# Shaping a nanobody against a DUF6894 family protein

The target was a DUF6894 family protein from Phenylobacterium sp.: MARYYFHAENGRRVVDEQGSDYENDAAARHAALRLLCEMLPMMEQHLWRGRPARVLVTNAAQEEVFVLTVEATASDI

The starting binder was a nanobody (VHH): QVQLQESGGGSVQAGGSLKLSCAASGRPISDLTLGWFRQAPGQDREFVATITRSGRKLYADSVKGRFTISRDNAKNTGYLQMNSLKPEDTAVYYCAAYIVDDDSYDPDSHYWGQGTQVTVSS

Predicted complex (target, then binder):
């Protein structure tokens, strides 16, 4: 078990102060995807203004483990 | 449909505390991701805090350690406890709710309250 912190960014930093324990990085990646899905509606207005939505995951030493990024791109058709 | 009504705003001196409430109706609050946003005059609406359906709490960096989001499922009400308030926290505070489950997702399925004024004097 390791402690992971799930921060969000959409032009501004949103911090996870508590963290959560997961068996490994794969379990943390799944949790990060679920978090991103729950937060995207709150990020929608900024997403369409060209600000990518990100979930940044850090370990207990505050080192980056991985990041998920969603970017909205409009087609010029 | 979900309706949200904020309360608990008011005026307080710097260093003081306020507790905001967000009463929800139309759906159980346990089905919602709740958020608090704020808007000062002449500025964009700023994210403050969220509590997900699983209970994960996230905060804007500017309020971490001072604000606490919570909810009471039995009262169908969310809360924002605001401690160590600063003049920079002066804003209209909005409760927001989002339905994340895709079975009824709609672009209009995010809901806002009408806002409550918080004023922090130095």
């Amino acid at each position: 078990m390791a402690r992971y912190y799930f921060h969000a960014e959409n032009g501004r930093r949103v911090v996870d102060e508590q963290g959560s324990d997961y068996e490994n990085d794969a379990a943390a990646r799944h949790a990060a995807l679920r978090l991103l899905c729950e937060m995207l509606p709150m990020m929608e207005q900024h997403l369409w203004r060209g600000r990518p939505a990100r979930v940044l995951v850090t370990n207990a030493a505050q080192e980056e483990v991985f990041v998920l990024t969603v970017e909205a791109t409009a087609s010029d058709i | 449909q979900v309706q949200l009504q904020e309360s608990g705003g008011g005026s307080v001196q710097a260093g003081g505390s306020l507790k905001l409430s967000c009463a929800a109706s139309g759906r159980p609050i346990s089905d919602l991701t709740l958020g608090w946003f704020r808007q000062a005059p002449g500025q964009d609406r700023e994210f403050v805090a969220t509590i997900t359906r699983s209970g994960r709490k996230l905060y804007a960096d500017s309020v971490k350690g001072r604000f606490t989001i919570s909810r009471d499922n039995a009262k169908n009400t969310g809360y924002l406890q605001m401690n160590s308030l600063k003049p920079e926290d002066t804003a209209v505070y909005y409760c927001a709710a989002y339905i994340v489950d895709d079975d009824s997702y709609d672009p209009d399925s995010h809901y806002w309250g009408q806002g409550t004024q918080v004023t922090v004097s130095s």

The site on the target had a helical part, including Leu35, Glu38, Met39, Pro41 and Met42, and a strand part, including Phe6 to Ala8, Arg13 to Val15, Ser20 and Tyr22. Loops contributed Arg12, Asp16 and Glu17. Residues are numbered sequentially along each chain, not by an antibody scheme.

All structures and all effects of substitutions were predicted by computation, not measured. Each design was made from the best one so far, called the template, and compared with it. The starting nanobody could not be placed reliably on the target.

## 1. T52R/R56M

The CDR2 substitutions T52R/R56M were predicted to weaken binding. They moved a positive charge along the loop, but neither version had a reliable pose, so contacts could not explain the difference. The starting sequence remained the template.

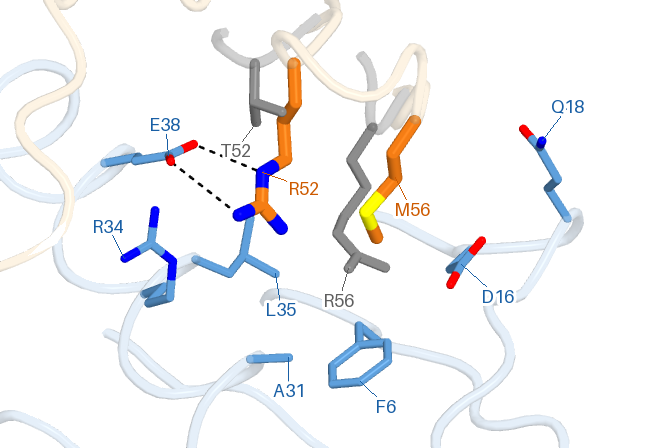
R56M and T52R, with old side chains in gray, new ones in orange and target residues, including Phe6, Leu35 and Glu38, in blue. Throughout, dashed lines are the polar contacts of just the one model drawn; the text goes by what most predictions agree on, which may be fewer bonds.

## 2. T33V/Y98F

T33V/Y98F was predicted to stabilize the complex greatly and became the template. A well-defined pose emerged, with Val33 in CDR1 against target Glu38 and Phe98 in CDR3 against target Pro41 and Met42. Each substitution removed a hydroxyl while roughly preserving shape. Burying an unpaired hydroxyl is costly, so the nonpolar replacements probably suited this surface better, although their contributions could not be separated.

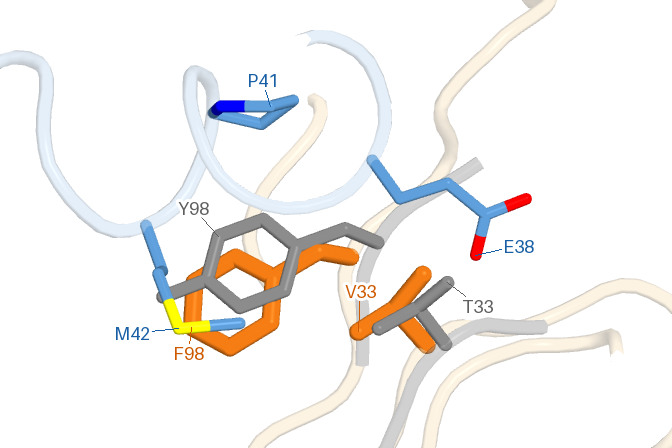
Y98F and T33V beside target Glu38, Pro41 and Met42.

## 3. T50I/F98S/V100L

T50I/F98S/V100L was expected to hurt and was not kept. In CDR2, Ile50 touched target Met39 and Met42, as threonine had. In CDR3, Leu100 reached target Cys37 as well as Glu38, while Ser98 hydrogen-bonded to the Glu38 backbone but gave up Met42. Binder Phe47, Thr52 and Arg53 also lost contacts. New framework interactions apparently did not make up for these losses.

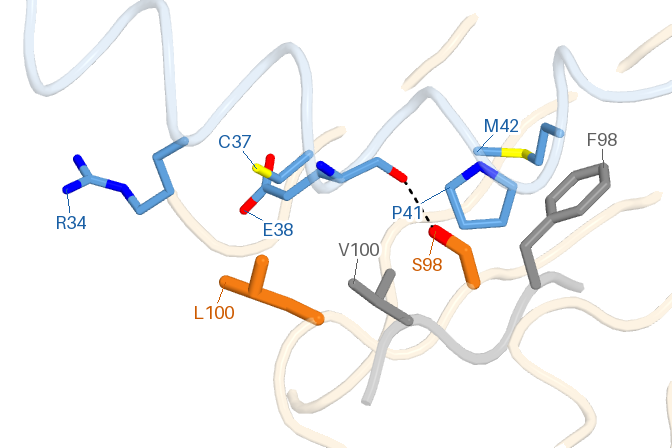
F98S and V100L near target Cys37, Glu38, Pro41 and Met42.

## 4. K57R/L58P/F98R

Predicted binding was much weaker with K57R/L58P/F98R, and no reliable pose remained. In the template, Lys57 only grazed the target, but its CDR2 neighbor Leu58 lay against target His7, Val14, Val15 and Leu35. Proline may have distorted this segment, while Arg98 put a charge where phenylalanine had met a nonpolar patch.

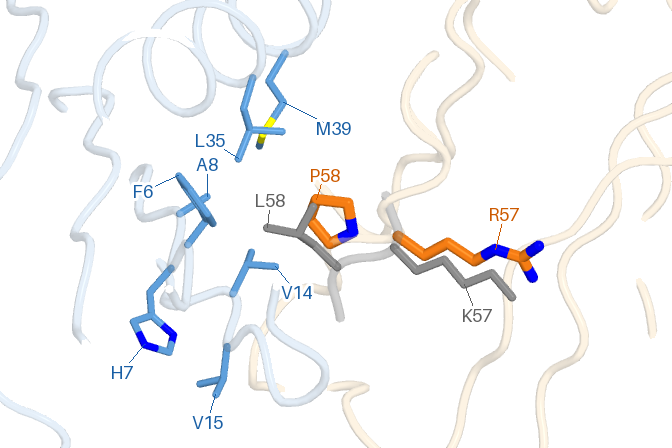
L58P and K57R with target His7, Val14, Val15 and Leu35.

## 5. L58M/V100R

L58M/V100R was predicted to destabilize the complex severely. The nanobody no longer had a defined placement. Flexible methionine may have fitted the target strands less well than branched Leu58, or arginine may have been too bulky where Val100 had touched target Glu38, despite its complementary charge.

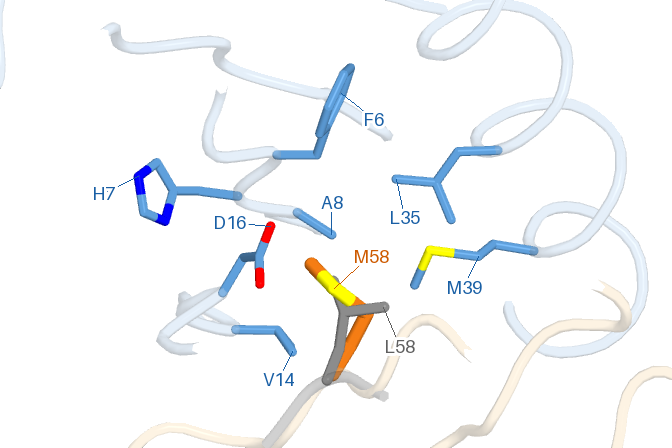
L58M among target Phe6, His7, Val14 and Leu35.

## 6. I99L/S109N/H110G

The CDR3 substitutions I99L/S109N/H110G were expected to help and were carried forward. His110 had rested on target Pro41 and hydrogen-bonded to its backbone. Gly110 did neither, but Asn109 took over the bond and touched target Gln45, whereas Ser109 had made no lasting contact. Leu99, like isoleucine, only brushed Pro41. The longer reach of asparagine over serine may have mattered, but no design isolated it.

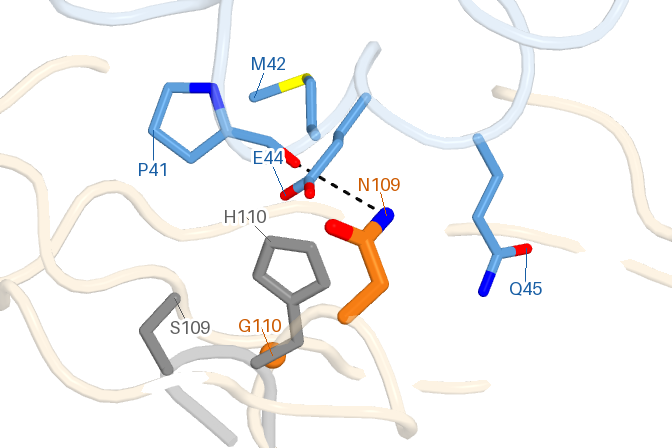
S109N and H110G near target Pro41 and Gln45, with the old binder overlaid on the new pose.

## 7. T50S/L58P/N109V

A large loss of stability was predicted for T50S/L58P/N109V, whose pose was uncertain. Valine has no side-chain donor to replace the bond from Asn109 to target Pro41, and serine lacks the methyl group of Thr50, which had touched target Met42. Proline again replaced Leu58. Any of these could have contributed.

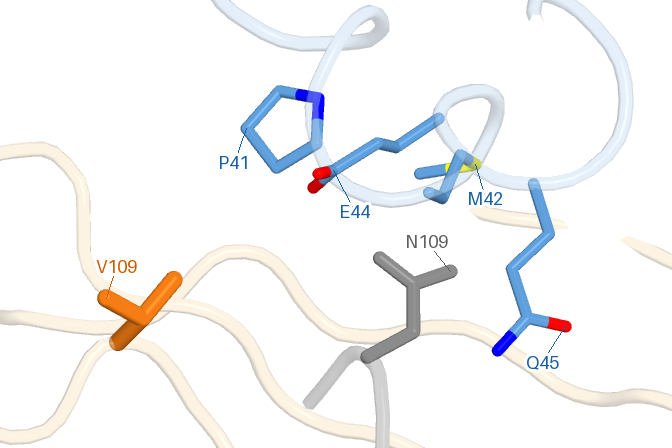
N109V near target Pro41 and Gln45, with the variant overlaid on the template's pose.

## 8. T52V/L58R

T52V/L58R was expected to hurt considerably, and it gave no dependable pose. Valine preserved the shape of Thr52, which had rested against target Glu38, but removed its hydroxyl. Arginine was the more drastic change, and its charge was probably ill suited to target Val14, Val15 and Leu35.

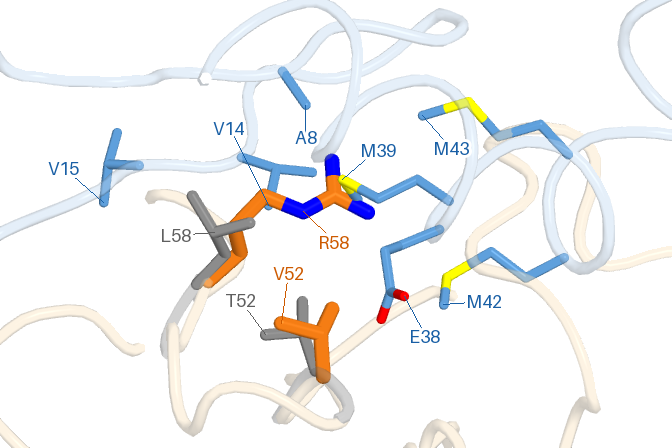
L58R and T52V near target Val14, Val15 and Glu38, with the variant overlaid on the template's pose.

## 9. P28T/L32I/Y59S

P28T/L32I/Y59S was predicted to strengthen binding and became the template. CDR1 positions 28 and 32 had no persistent target contact before or after. In CDR2, Ser59 kept tyrosine's backbone-to-backbone hydrogen bond with target Val15, an interaction that does not use the side chain. Framework Glu46 gained a salt bridge to target Arg12. The substituted residues' own contacts did not explain the gain, which may have been indirect.

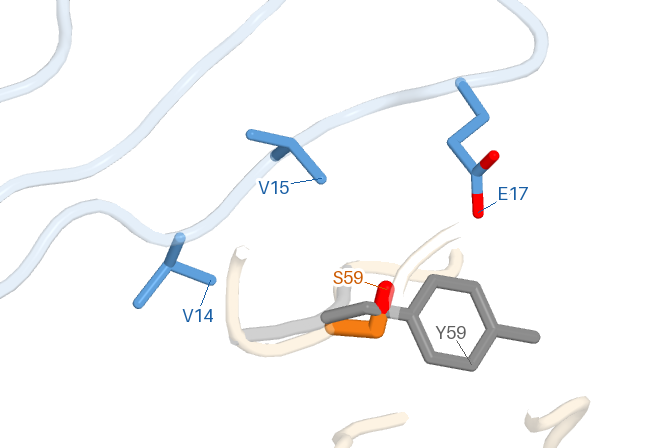
Y59S beside target Val14, Val15 and Glu17.

## 10. R53Y/N109H

R53Y/N109H was predicted to weaken binding sharply. Arg53 in CDR2 had engaged target Glu38 through packing, a backbone hydrogen bond and a salt bridge, and uncharged tyrosine kept only the packing. His109 lost the bond to target Pro41. Binder Thr52 and Ser54 formed new hydrogen bonds to Glu38, but these seemed insufficient to compensate.

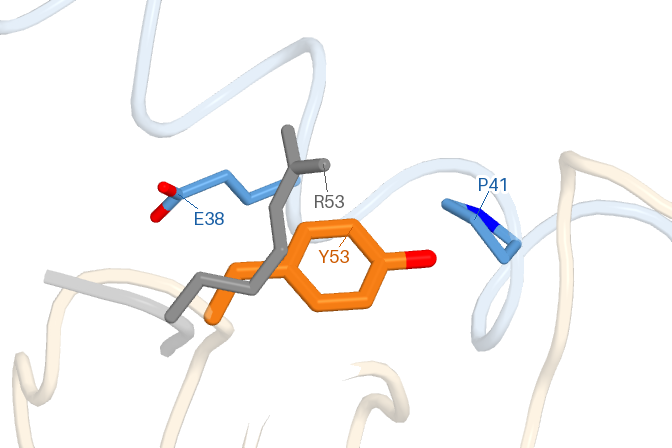
R53Y with target Glu38 and Pro41.

## 11. K57I/F98W/L99K

With K57I/F98W/L99K, the complex was predicted to be far less stable. Binder positions 57 and 99 stayed at the fringe of the interface. Trp98 still covered target Pro41 and Met42 and added a hydrogen bond to the Glu38 backbone. However, binder Arg53 lost its salt bridge and packing with Glu38, and Thr50 lost Met42. The larger ring may have displaced its neighbors.

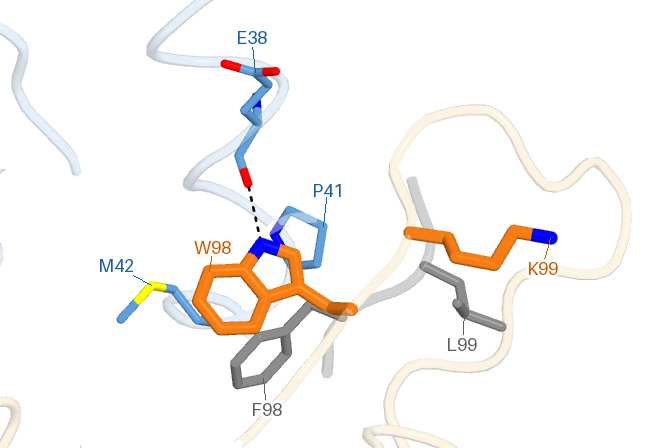
F98W and L99K near target Glu38, Pro41 and Met42.

## 12. T50L/V100L

T50L/V100L was expected to hurt greatly. Leu50 reached target Met39 in addition to Met42, and Leu100 rested on target Pro41, which valine had only skimmed. These added contacts did not explain the result, a reminder that more nonpolar contact need not mean a better fit.

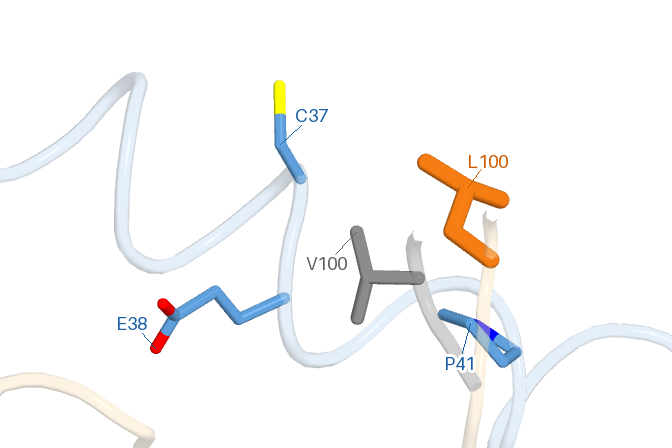
V100L beside target Cys37, Glu38 and Pro41.

## 13. R53K/F98V/V100L

Much weaker binding was predicted for R53K/F98V/V100L. Lys53 kept the backbone hydrogen bond to target Glu38 but, despite its positive charge, lost the salt bridge and packing. This suggested a role for arginine's reach and broad guanidinium group. Val98 still met target Pro41 and Met42, though with a smaller side chain, and Leu100 touched Glu38. Binder Phe47 and Asp61 also lost contacts, so the cause may have been shared.

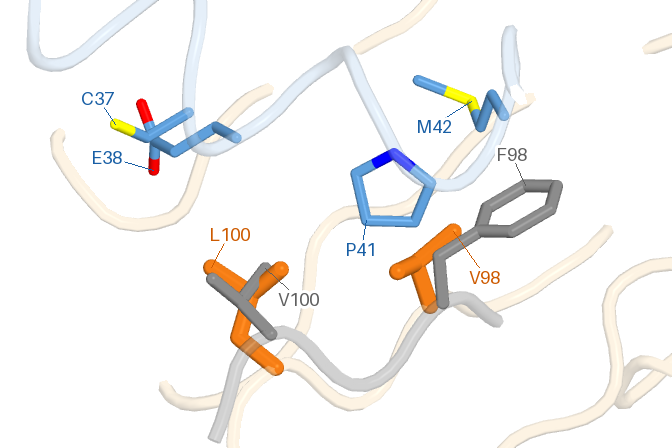
F98V and V100L with target Cys37, Glu38, Pro41 and Met42.

## 14. T50I/T52W/L58Q

T50I/T52W/L58Q was predicted to destabilize the complex strongly, leaving its geometry unresolved. Larger side chains may have crowded target Met42 and Glu38, where Thr50 and Thr52 had sat. Glutamine also introduced a polar amide in place of the well-packed Leu58.

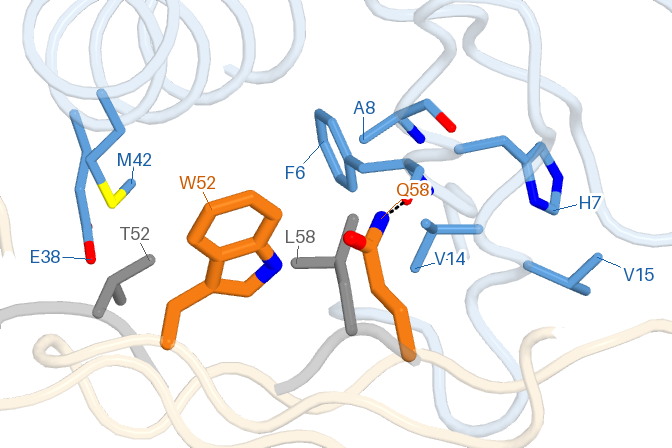
L58Q and T52W near target His7, Val14, Val15 and Glu38.

## 15. V33K/N109R

V33K/N109R was expected to hurt badly, and the nanobody could not be positioned with confidence. Lysine might have seemed a natural partner for target Glu38, but binder Arg53 already paired with that residue, and the space held by Val33 may have been too small. Arginine may also have been too long to reproduce the bond from Asn109 to target Pro41.

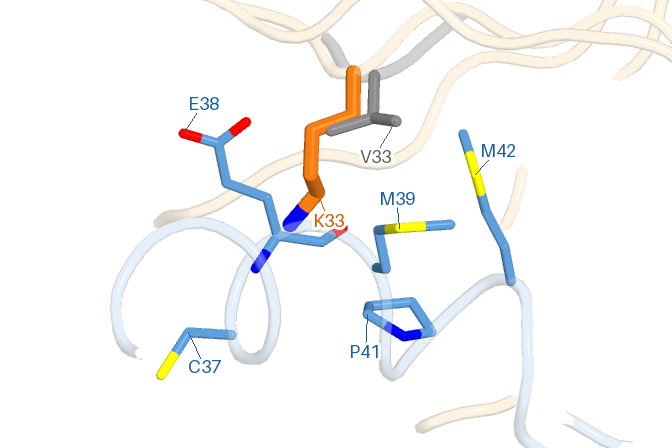
V33K beside target Glu38, Pro41 and Met42.

## 16. T52N/L58N

Predicted binding fell steeply with T52N/L58N, again without a trustworthy pose. Amides replaced Thr52 beside target Glu38 and Leu58 beside the target strands. Every replacement of Leu58 had now coincided with loss of the pose. This pointed to a need for leucine's shape as well as its hydrophobicity, although it was never changed alone.

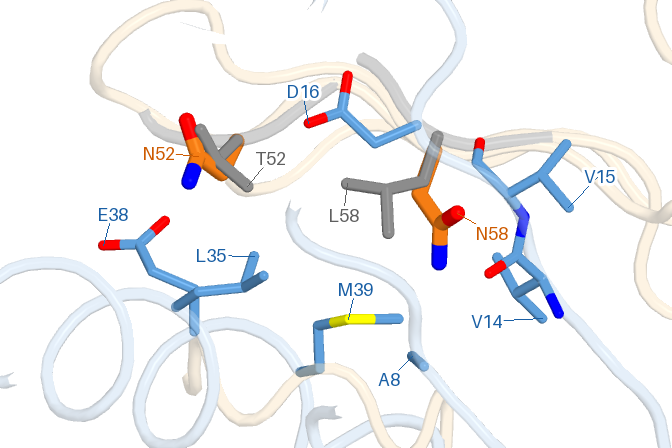
L58N and T52N near target Val14, Leu35 and Glu38, with the variant overlaid on the template's pose.

## 17. R56H/K57I/V100I

R56H/K57I/V100I was predicted to weaken binding substantially. Arg56 in CDR2 had lain against target Phe6 and Leu35 while hydrogen-bonding to Ser20 and Tyr22. The shorter histidine kept all but the Ser20 bond. Ile57 remained peripheral, and Ile100 settled against target Glu38, where binder Arg53 lost its packing. Either loss may have contributed.

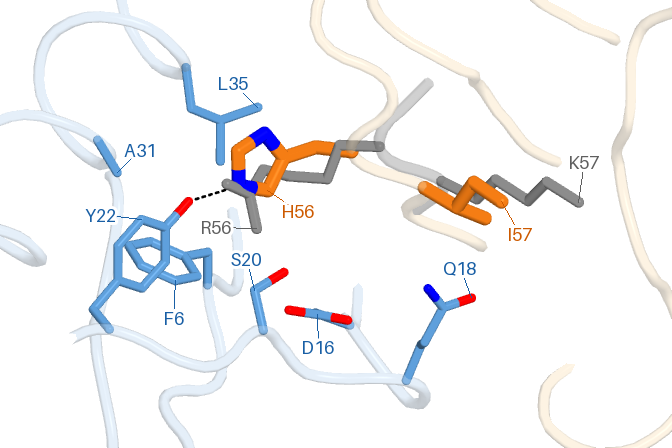
R56H and K57I with target Phe6, Ser20, Tyr22 and Leu35.

## The final design

Design 9 was the best overall and was predicted to bind far more strongly than the start, with a confidently modelled interface. It combined T33V/Y98F, I99L/S109N/H110G and P28T/L32I/Y59S.

Its sequence was: QVQLQESGGGSVQAGGSLKLSCAASGRTISDIVLGWFRQAPGQDREFVATITRSGRKLSADSVKGRFTISRDNAKNTGYLQMNSLKPEDTAVYYCAAFLVDDDSYDPDNGYWGQGTQVTVSS

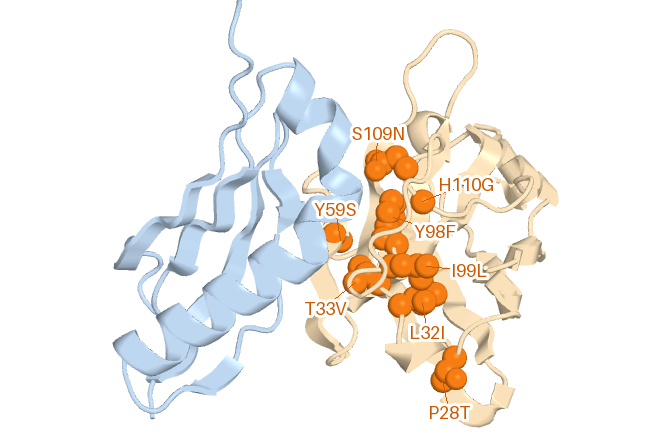
The final complex, with the target in pale blue, the binder in pale orange and side chains that differ from the start as orange spheres.

## What this target wants from a binder

Along the target strands, the predictions favored leucine at binder position 58 against Val14, Val15 and nearby Leu35, and arginine at 56, long enough to lie on Phe6 and reach Ser20 and Tyr22. Binder Ser59 and Asp61 paired through their backbones with target Val15 and Arg13, and framework Glu46 supplied a negative charge for target Arg12.

On the helical part, they favored binder Arg53 as the partner of target Glu38, flanked by compact Val33 and Thr52. The target's Pro41 and Met42 suited a nonpolar ring at binder position 98. Binder Phe47 and Thr50 also lay on Met42, and Asn109 donated a hydrogen bond to the Pro41 backbone.

The predictions disfavored designs that replaced Leu58, Arg53, Arg56 or Phe98, enlarged positions 50, 52 or 100, or put positive charges at 33 and 109. Because substitutions always came in groups, these preferences are inferences from combinations.